An Antibody Fv Against a YwqK Family Antitoxin: Substitutions on a Charged Face with Small Greasy Patches

The target is a YwqK family antitoxin of a toxin-antitoxin system, from Mucilaginibacter sp. PPCGB 2223. The face met by the antibody poses a mixed chemical problem. Its strands carry small apolar patches, chiefly Val66, Val75, Val88 and Ile90, set among charged and polar side chains: Glu50, Lys74, Lys101, Tyr103, Glu108, Arg111 and Lys113. Loops add Arg44, Arg60, Phe68 and Glu69, and Phe114 stands at the chain's end. A binder has to cover the greasy patches without burying a charge there, and has to answer both acidic and basic neighbors.

Target sequence: MEGVNTIANHNFNGISRHYFESGKIKSIENIADGKANGEVRNFREDGTIEGVQHYVNGAREGRQVVYFETGKIKVDANYKGGQPDGEVKIYNEDGTLFGIKIYKDGQEMSRQKF

The binder is an antibody Fv, a heavy and a light variable domain. Residues are numbered sequentially along each chain, not by an antibody numbering scheme.

Starting design: VH: EVQLLESGPELVRLGASVKVSCKASGYTFTDTYIYWVKQSHGKSLEWIGYIFAGLGMTSYNQKFKGKATLTVDKSSSTAFMHLNSLTSEDSAVYYCAREGINGSVGGIPEYWGQGTSVTVSS VL: DIVMTQAAPSVPVTPGESVSISCRSSKSLKSISGKNFLYWFLQRPGQSPQLLIYRASTRFSGVPDRFSGSGSGTAFTLRISKVEAEDVGVYYCMQDLEVPLTFGGGTKLDVK

Predicted structure:
């Protein structure tokens, strides 16, 4: 069963919750005018946090984080206008930095690997 | 056990489009990048681009920008590659590949699908 | 783009002998940490590529120790000691230090 709090209203403002068929929480989304606006949290079916994204008017904006199943940061990305822009940091499971990629207008321009 | 199962062979007409799928199993799909690689008959391997399943974040080899579009469907653990405006030069085997889980993030394609043959005919 | 060159398109070898396969890059593959981001793959007839060596010299899990990698900077070598019939196929080098990721043209190991 997907999206117990599913909306079809272009003017919806509030929190929308979506669920796996198991009934476990899949996502918690802040909505303004029927679009993602603010923080969105995503979860794996085992309940671990998958990621935290930020949106402005339906497009990813600012910091986007993806987590390992352990809860440690795996990817810490910067978005502008729905596309990666700036640094994307990639971590090993032990928390040490694996690499940094530099994006411009949604395209990887360079990388630095450790 | 990590597996990448690609869609079956495609015979398509000049100027048409094709969508190749790559279904992942045996690991957490959103944790890794999916790489796409082209191999024309009797020739070397060409990197097309990648998509990070966790964020849908893509990057393309400039040679394939505008030709290929990479997407994912998290609910089915499936990556897709869409090729448009097909020409005879697009006839090739197309592989999806996954980076290793244990610290090879953004590194190398360790696990490969079986390949999808695309043949463009007039 | 970093150009990867495998000068020999084919290398004949007799089972039990050793062989070396060369790869050169147009730019140093050494990162700021001193690691060489050079990889070797084998594609057996009718199969997908499989990883043999990463970071120029580290064998991937399950790869026999008759395969070894060496080199640094712009020149790299894959050595196969005591070649076996199952080693037939095309060997590719690859770099991921910079985008786009690039492969060598391949070297076919022709086991007689």
């Amino acid at each position: 069963m997907e999206g117990v709090n599913t909306i079809a209203n272009h003017n919806f403002n509030g929190i929308s919750r979506h669920y796996f068929e198991s009934g476990k929480i899949k996502s918690i989304e802040n909505i303004a005018d029927g679009k993602a606006n603010g923080e969105v949290r995503n979860f794996r079916e085992d309940g671990t946090i998958e990621g935290v994204q930020h949106y402005v008017n339906g497009a990813r904006e600012g910091r986007q984080v993806v987590y390992f199943e352990t809860g440690k940061i795996k990817v810490d990305a910067n978005y502008k206008g729905g596309q990666p822009d700036g640094e994307v940091k990639i971590y090993n499971e032990d928390g040490t930095l694996f690499g940094i990629k530099i994006y411009k207008d949604g395209q990887e321009m360079s990388r630095q690997k450790f | 056990e990590v597996q990448l199962l690609e869609s079956g062979p495609e015979l398509v007409r000049l100027g048409a489009s094709v969508k190749v799928s790559c279904k992942a199993s045996g690991y957490t799909f959103t944790d890794t990048y999916i790489y796409w690689v082209k191999q024309s008959h009797g020739k070397s391997l060409e990197w097309i681009g990648y998509i990070f399943a966790g964020l849908g974040m893509t990057s393309y080899n400039q040679k394939f920008k505008g030709k290929a579009t990479l997407t994912v469907d998290k609910s089915s653990s499936t990556a897709f590659m869409h090729l448009n405006s097909l020409t005879s030069e697009d006839s090739a085997v197309y592989y999806c590949a996954r980076e290793g889980i244990n610290g090879s993030v953004g590194g190398i394609p360790e696990y490969w699908g079986q390949g999808t043959s695309v043949t463009v005919s007039s | 783009d970093i150009v990867m060159t495998q000068a020999a398109p084919s290398v004949p070898v007799t089972p039990g002998e050793s062989v070396s396969i060369s790869c050169r890059s147009s730019k140093s593959l050494k990162s700021i940490s001193g690691k060489n981001f050079l990889y070797w793959f084998l594609q057996r007839p009718g199969q997908s590529p499989q990883l043999l060596i990463y970071r120029a010299s580290t064998r991937f899990s399950g790869v026999p120790d008759r395969f070894s990698g060496s080199g640094s900077g712009t020149a790299f070598t894959l050595r196969i000691s005591k070649v076996e019939a199952e080693d037939v196929g095309v060997y590719y080098c690859m770099q991921d230090l910079e985008v786009p990721l690039t492969f060598g043209g391949g070297t076919k190991l022709d086991v007689k």

In the starting model, heavy Phe52 and Leu55, both in CDR-H2, covered the target's Val66, with Phe52 also reaching Val75. Heavy Tyr50, in the same loop, hydrogen-bonded to the target's Tyr103 and Glu108. On the light chain, Asp96 in CDR-L3 formed a salt bridge with the target's Lys113, while CDR-L1 residues gathered around Phe114. Every structure and every effect on binding described here was calculated by computer, and none was measured in a laboratory. Each trial is compared with the incumbent, the best design up to that point.

Trial 1 put phenylalanine in place of heavy Tyr33, in CDR-H1. The substitution was computed to be favorable, and it became part of the incumbent. Tyr33 had hydrogen-bonded to the target's Lys101; Phe33 gave that up and lay against Ile90 instead. Heavy Val105 lost its contacts with the target's Lys74 and Ile90. Since this was the only change, the gain belongs to it, and a likely reason is that a wholly apolar ring suits Ile90 better than one bearing a hydroxyl.

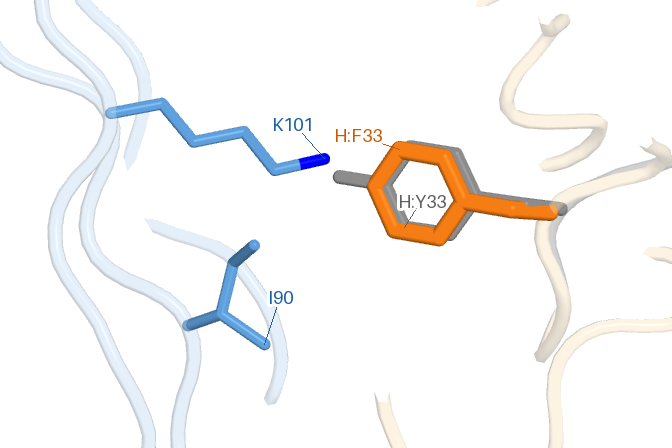
Phenylalanine in place of heavy Tyr33, near the target's Ile90 and Lys101, with the old side chain in gray, the new one in orange and target residues in blue. Throughout, dashed lines are the polar contacts of just the one model drawn; the description keeps to bonds found in a majority of the models.

Trial 2 combined aspartate in place of heavy Phe52, in CDR-H2, with phenylalanine in place of heavy Ile101, in CDR-H3. The pair was a far poorer predicted binder, and the incumbent stood. Phe52 had covered the target's Val66 and Val75, whereas Asp52 kept no lasting contact. Ile101 had only brushed Phe68, and its replacement touched nothing steadily. The probable cause is that a charged side chain cannot replace an aromatic ring over two valines, although the two substitutions were not separated.

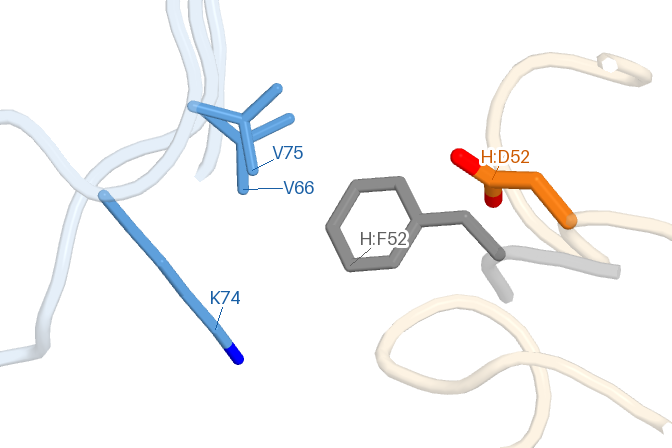
Aspartate in place of heavy Phe52, near the target's Val66, Lys74 and Val75.

Trial 3 placed isoleucine at heavy Phe33 and phenylalanine at heavy Tyr50, in CDR-H2. Predicted binding was much weaker, so neither was carried forward. Ile33 lost the contact that Phe33 had made with the target's Ile90. Tyr50 had been hydrogen-bonded to Lys101, Tyr103 and Glu108; Phe50 merely grazed Lys101, Glu108 and Arg111. Removing the only hydroxyl at position 50 plausibly left polar target groups unsatisfied, but the loss at position 33 may have contributed as well.

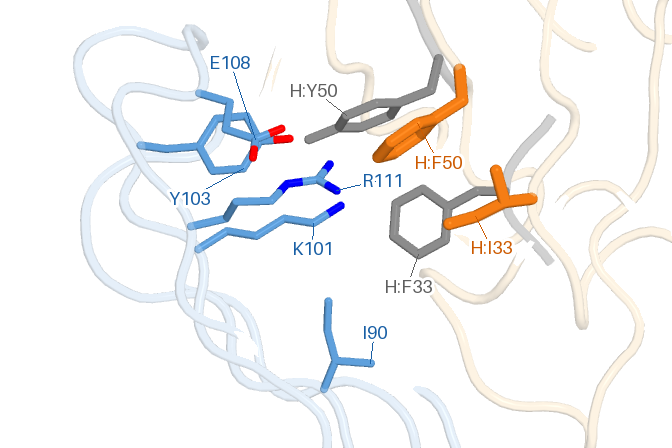
Phenylalanine in place of heavy Tyr50 and isoleucine in place of heavy Phe33, near the target's Ile90, Lys101, Tyr103, Glu108 and Arg111.

Trial 4 again placed phenylalanine at heavy Tyr50, this time with glutamate in place of light Asp96, in CDR-L3. This combination was expected to hurt badly, and the incumbent was kept. Phe50 lay against the target's Lys101 but made none of tyrosine's three hydrogen bonds. Glu96 paired with both Arg111 and Lys113, yet the backbone hydrogen bond from position 96 to Arg111 disappeared. The result fits the idea that the hydroxyl at heavy position 50 matters, without proving it, because light position 96 changed too.

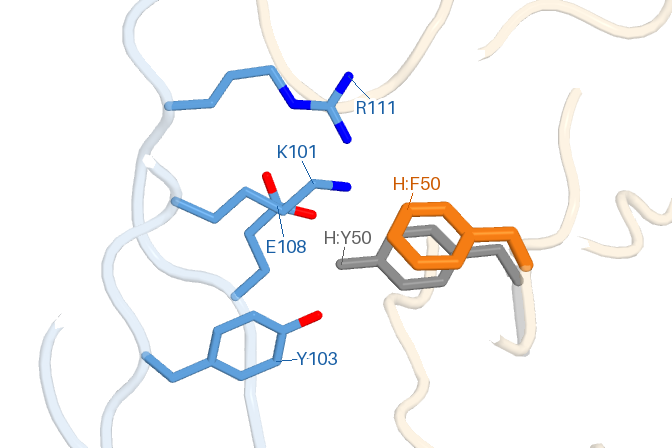
Phenylalanine in place of heavy Tyr50, near the target's Lys101, Tyr103, Glu108 and Arg111.

Trial 5 joined aspartate in place of heavy Leu55, in CDR-H2, to glutamine in place of light Leu101, in CDR-L3. The double substitution was computed to be strongly unfavorable and was dropped. Leu55 had lain across the target's Gln53, Arg60, Gln64 and Val66. Asp55 exchanged that cover for a salt bridge with Arg60 and a hydrogen bond to Tyr79. Light position 101 only skimmed Arg111 before and after. It appears that the new polar contacts did not repay the lost apolar cover, though the light-chain change cannot be excluded as a contributor.

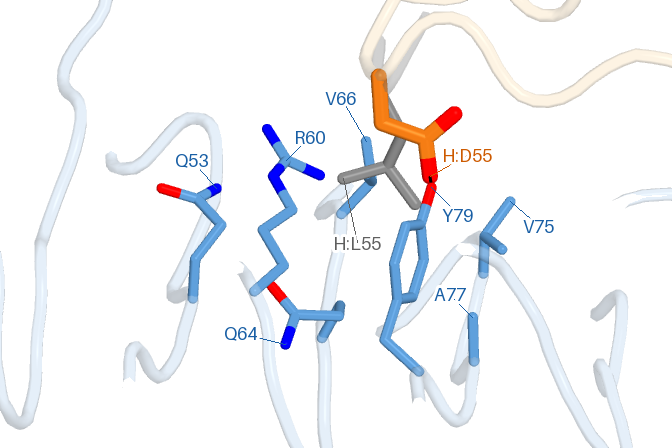
Aspartate in place of heavy Leu55, near the target's Gln53, Arg60, Gln64, Val66, Val75, Ala77 and Tyr79.

Trial 6 paired asparagine in place of heavy Gly103, in CDR-H3, with isoleucine in place of light Leu101. Predicted binding was essentially unchanged, and the incumbent stayed as it was. Gly103 had only glancing contact with the target's Asn92 and Phe98, and Asn103 had none that lasted. Ile101 touched Arg111 as lightly as leucine had. Heavy Ser59 gained a hydrogen bond to Gln107. With so little contact at either altered position, a small effect is unsurprising.

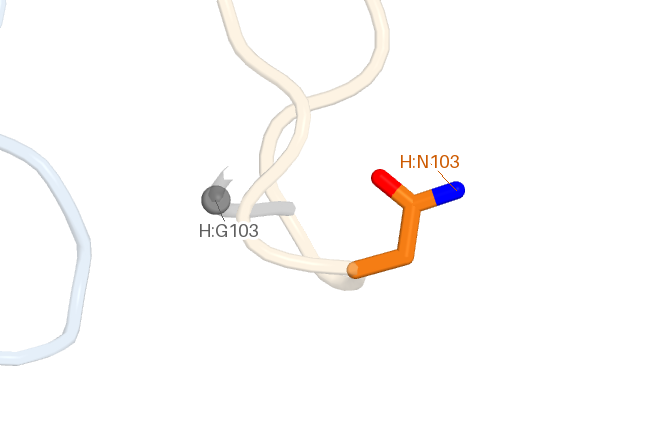
Asparagine in place of heavy Gly103, with the old binder laid onto the new pose and no target residue close enough to be drawn.

Trial 7 introduced threonine in place of light Ser33 and glutamate in place of light Tyr39, both in CDR-L1. Together they made a better predicted binder, and both entered the incumbent. Ser33 had lightly touched the target's Lys113 and Phe114; Thr33 settled against Phe114. Tyr39 had brushed Lys113, while Glu39 made no steady contact. Threonine's additional methyl group may suit the aromatic ring of Phe114, but the gain cannot be divided between the two substitutions.

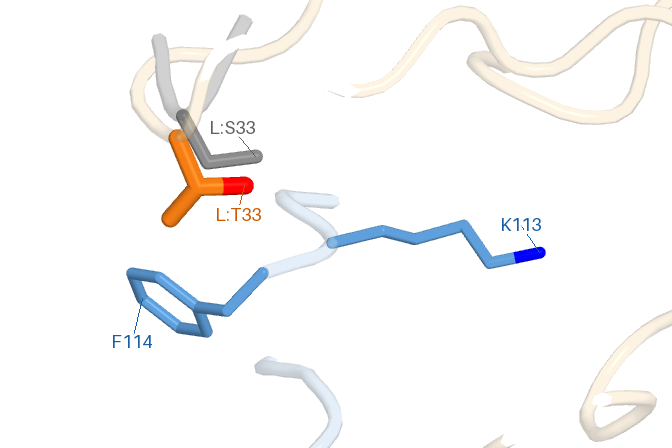
Threonine in place of light Ser33, near the target's Lys113 and Phe114.

Trial 8 put isoleucine in place of light Phe37, in CDR-L1, and glutamate in place of light Leu101. The pair was expected to enhance affinity, and both were carried forward. Phe37 had lain against the target's Lys113, which Ile37 scarcely reached. At position 101, where leucine had only skimmed Arg111, glutamate formed a salt bridge with it. Opposite charges offer a natural explanation for the gain, since the uncharged glutamine and isoleucine tried there earlier had formed no such link.

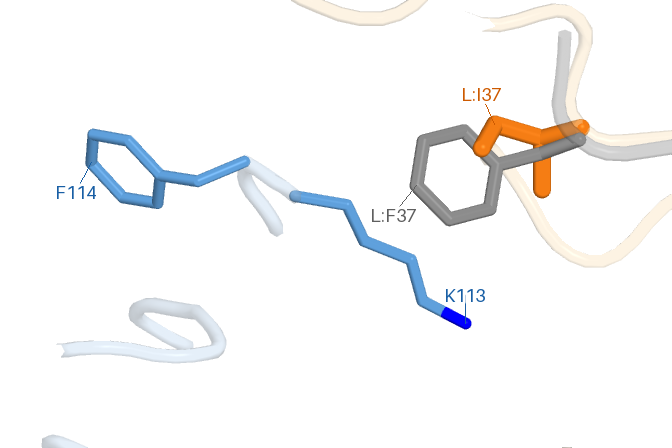
Isoleucine in place of light Phe37, near the target's Lys113 and Phe114.

Trial 9 tested tyrosine in place of heavy Phe52 together with serine in place of heavy Gly106, in CDR-H3. This was a poorer predicted binder than the incumbent, which was retained. Tyr52 still covered the target's Val66 and Val75 but lost contact with Lys74. Ser106 gained contact with Phe98. Elsewhere, heavy Thr28 lost its contacts with Arg44 and Glu69, and heavy Thr30 lost its contact with Glu50. A polar hydroxyl may be unwelcome on a ring that faces valines, but serine at position 106 could also have played a part.

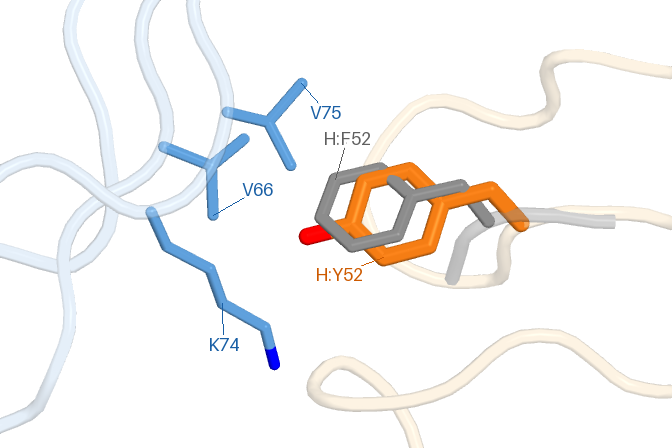
Tyrosine in place of heavy Phe52, near the target's Val66, Lys74 and Val75.

Trial 10 combined lysine in place of heavy Ser59, in CDR-H2, with isoleucine in place of heavy Gly106. Predicted binding was far weaker, and the incumbent remained. Ser59 had touched and hydrogen-bonded to the target's Glu108. Lys59 stayed against that residue, but its hydrogen bond now went to the backbone, and no salt bridge formed. Ile106 reached Phe68 and Phe98, while heavy Thr58 lost a backbone hydrogen bond to Tyr103. These contacts, several of them gains, do not explain so large a loss.

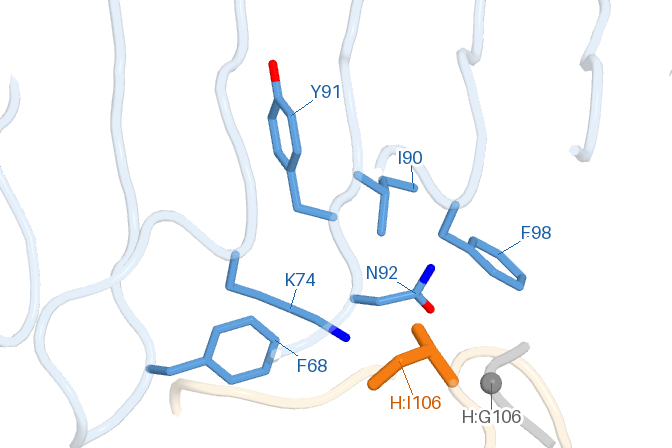
Isoleucine in place of heavy Gly106, near the target's Phe68, Lys74, Ile90, Tyr91, Asn92 and Phe98.

Trial 11 made three heavy-chain substitutions: tryptophan in place of Tyr50, histidine in place of Phe52, and serine in place of Gly103. The trio was expected to reduce affinity greatly, and none was kept. Trp50 lay against the target's Lys101 but made no hydrogen bond to Lys101, Tyr103 or Glu108, all of which Tyr50 had engaged. His52 still covered Val66 but lost Lys74 and Val75. Ser103 had only slight contact, as glycine had. The lost hydrogen bonds and apolar cover are both plausible causes, and the trial cannot rank them.

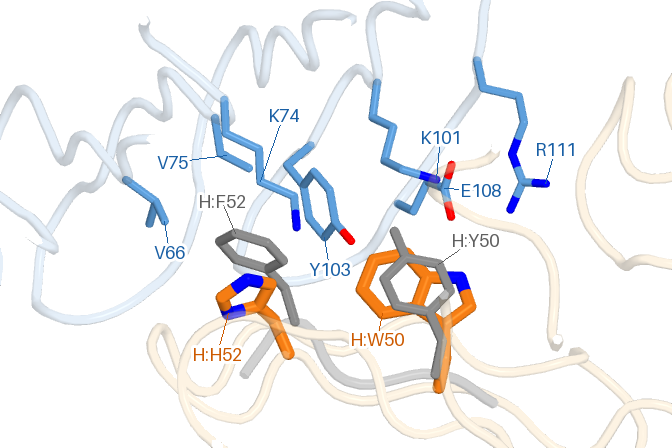
Tryptophan in place of heavy Tyr50 and histidine in place of heavy Phe52, near the target's Val66, Lys74, Val75, Lys101, Tyr103, Glu108 and Arg111.

Trial 12 placed glutamate at heavy Ser59 and glycine at light Asp96. Computed binding suffered a large loss, and the incumbent stood. Glu59 remained beside the target's Glu108, bringing two negative charges together. Gly96 kept a backbone hydrogen bond to Lys113 but lost the one to Arg111, along with the aspartate's salt bridge to Lys113. Both changes set charge against the binder, one by adding repulsion and the other by removing attraction, which probably accounts for the direction of the result but not for each one's share.

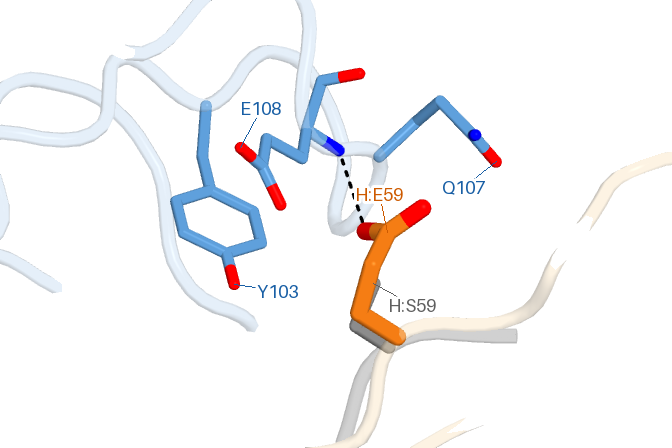
Glutamate in place of heavy Ser59, near the target's Tyr103, Gln107 and Glu108.

Trial 13 returned to tyrosine in place of heavy Phe52, now with phenylalanine in place of light Ile37, restoring the original residue there. The combination was computed to be unfavorable, and the incumbent was unchanged. Tyr52 again held the target's Val66 and Val75 but not Lys74, and heavy Thr28 and Thr30 again lost their contacts with Arg44, Glu69 and Glu50. Light Phe37 regained its place against Lys113. Tyrosine at position 52 had now accompanied a loss with two different partners, which strengthens the suspicion that its added polarity is a poor fit.

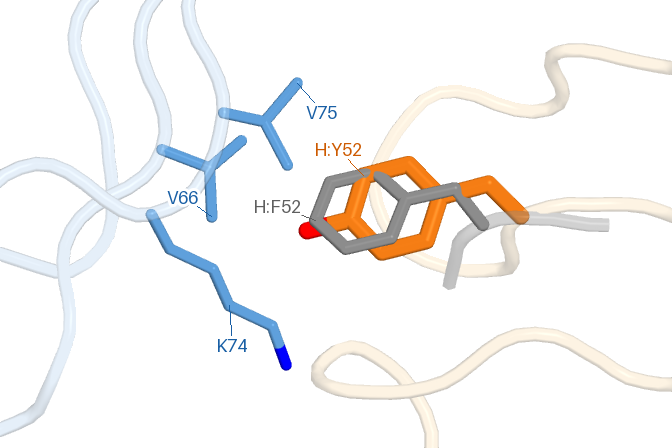
Tyrosine in place of heavy Phe52, near the target's Val66, Lys74 and Val75.

Trial 14 combined serine in place of heavy Asp31, in CDR-H1, with phenylalanine in place of light Ile37 and isoleucine in place of light Leu97, in CDR-L3. The three together were expected to help, and all became part of the incumbent. Asp31 had touched the target's Phe68 and made a backbone hydrogen bond to Lys74; Ser31 had only light contact with its surroundings. Phe37 again lay against Lys113, and position 97 just grazed Arg111 with either residue. The contacts do not clearly explain the gain, and no single substitution can claim it.

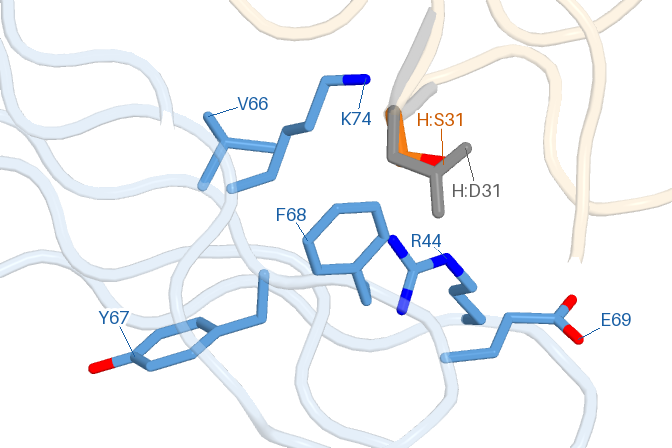
Serine in place of heavy Asp31, near the target's Arg44, Val66, Tyr67, Phe68, Glu69 and Lys74.

Trial 15 put asparagine in place of heavy Tyr27, in CDR-H1. It was predicted to bind about as well as the incumbent and was not carried forward. Tyr27 had skimmed the target's Arg44 and Glu69, whereas Asn27 hydrogen-bonded to Asp46, and heavy Ser31 gained a hydrogen bond to Glu69. The new polar contacts brought no clear predicted benefit, perhaps because they lie on charged, polar ground away from the valine patch.

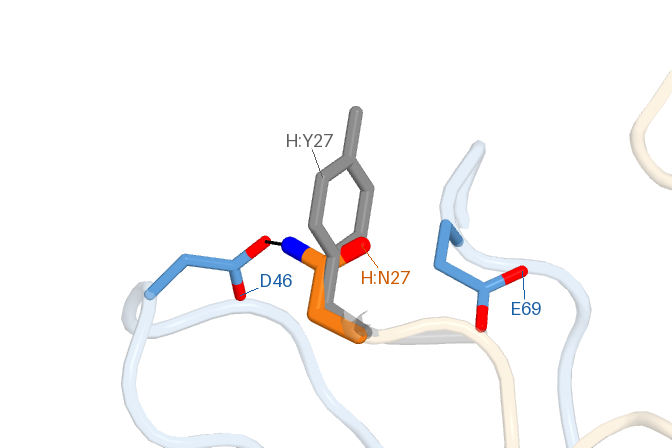
Asparagine in place of heavy Tyr27, near the target's Asp46 and Glu69.

The best design overall was therefore the one reached in trial 14, predicted to be a far better binder than the starting design. It differs from the start by heavy Asp31 to serine and Tyr33 to phenylalanine, and by light Ser33 to threonine, Tyr39 to glutamate, Leu97 to isoleucine and Leu101 to glutamate. Light position 37 ended as the original phenylalanine.

Final design: VH: EVQLLESGPELVRLGASVKVSCKASGYTFTSTFIYWVKQSHGKSLEWIGYIFAGLGMTSYNQKFKGKATLTVDKSSSTAFMHLNSLTSEDSAVYYCAREGINGSVGGIPEYWGQGTSVTVSS VL: DIVMTQAAPSVPVTPGESVSISCRSSKSLKSITGKNFLEWFLQRPGQSPQLLIYRASTRFSGVPDRFSGSGSGTAFTLRISKVEAEDVGVYYCMQDIEVPETFGGGTKLDVK

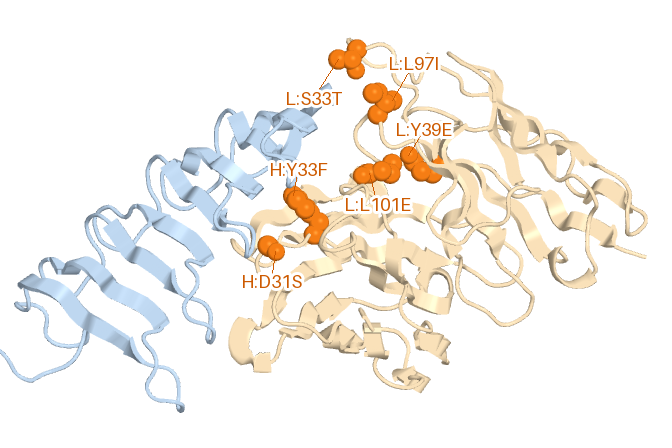
The whole final complex, with the target in pale blue, the binder in pale orange, and the side chains that differ from the start shown as orange spheres.

What the predictions favor for this target is apolar cover over its small greasy patches, ringed by polar groups and charges of the right sign. At heavy position 33 the evidence is cleanest: phenylalanine, tested alone, was preferred to tyrosine, and in the final model it lies against the target's Lys74, Val75, Ile90 and Lys101. Heavy position 52 favors phenylalanine over Val66 and Val75; aspartate, histidine and tyrosine all appeared in losing trials, though always with companions. Heavy position 55 seems to want leucine, since aspartate came with a large loss despite its salt bridge to Arg60.

Heavy position 50 appears to need both an aromatic ring and a hydroxyl. Tyrosine bonds to the target's Lys101, Tyr103 and Glu108, and phenylalanine and tryptophan, which cannot do so through a hydroxyl, came only with large losses. Heavy position 59 is best left as a small, neutral serine beside Glu108, because both lysine and glutamate accompanied large losses, the lysine case without a clear explanation.

On the light chain, acidic residues suit the basic edge formed by Arg111 and Lys113. Aspartate at position 96 is favored over glutamate or glycine, and glutamate at 101 is the only residue tried there that paired with Arg111. Threonine at 33 is a reasonable choice against Phe114. Position 37 remains open, since isoleucine and phenylalanine each took part in a gain. Things to avoid are charge over the valines, a negative charge beside Glu108, and the loss of position 50's hydroxyl. Most of these lessons come from substitutions made together, so single changes would be the way to test them.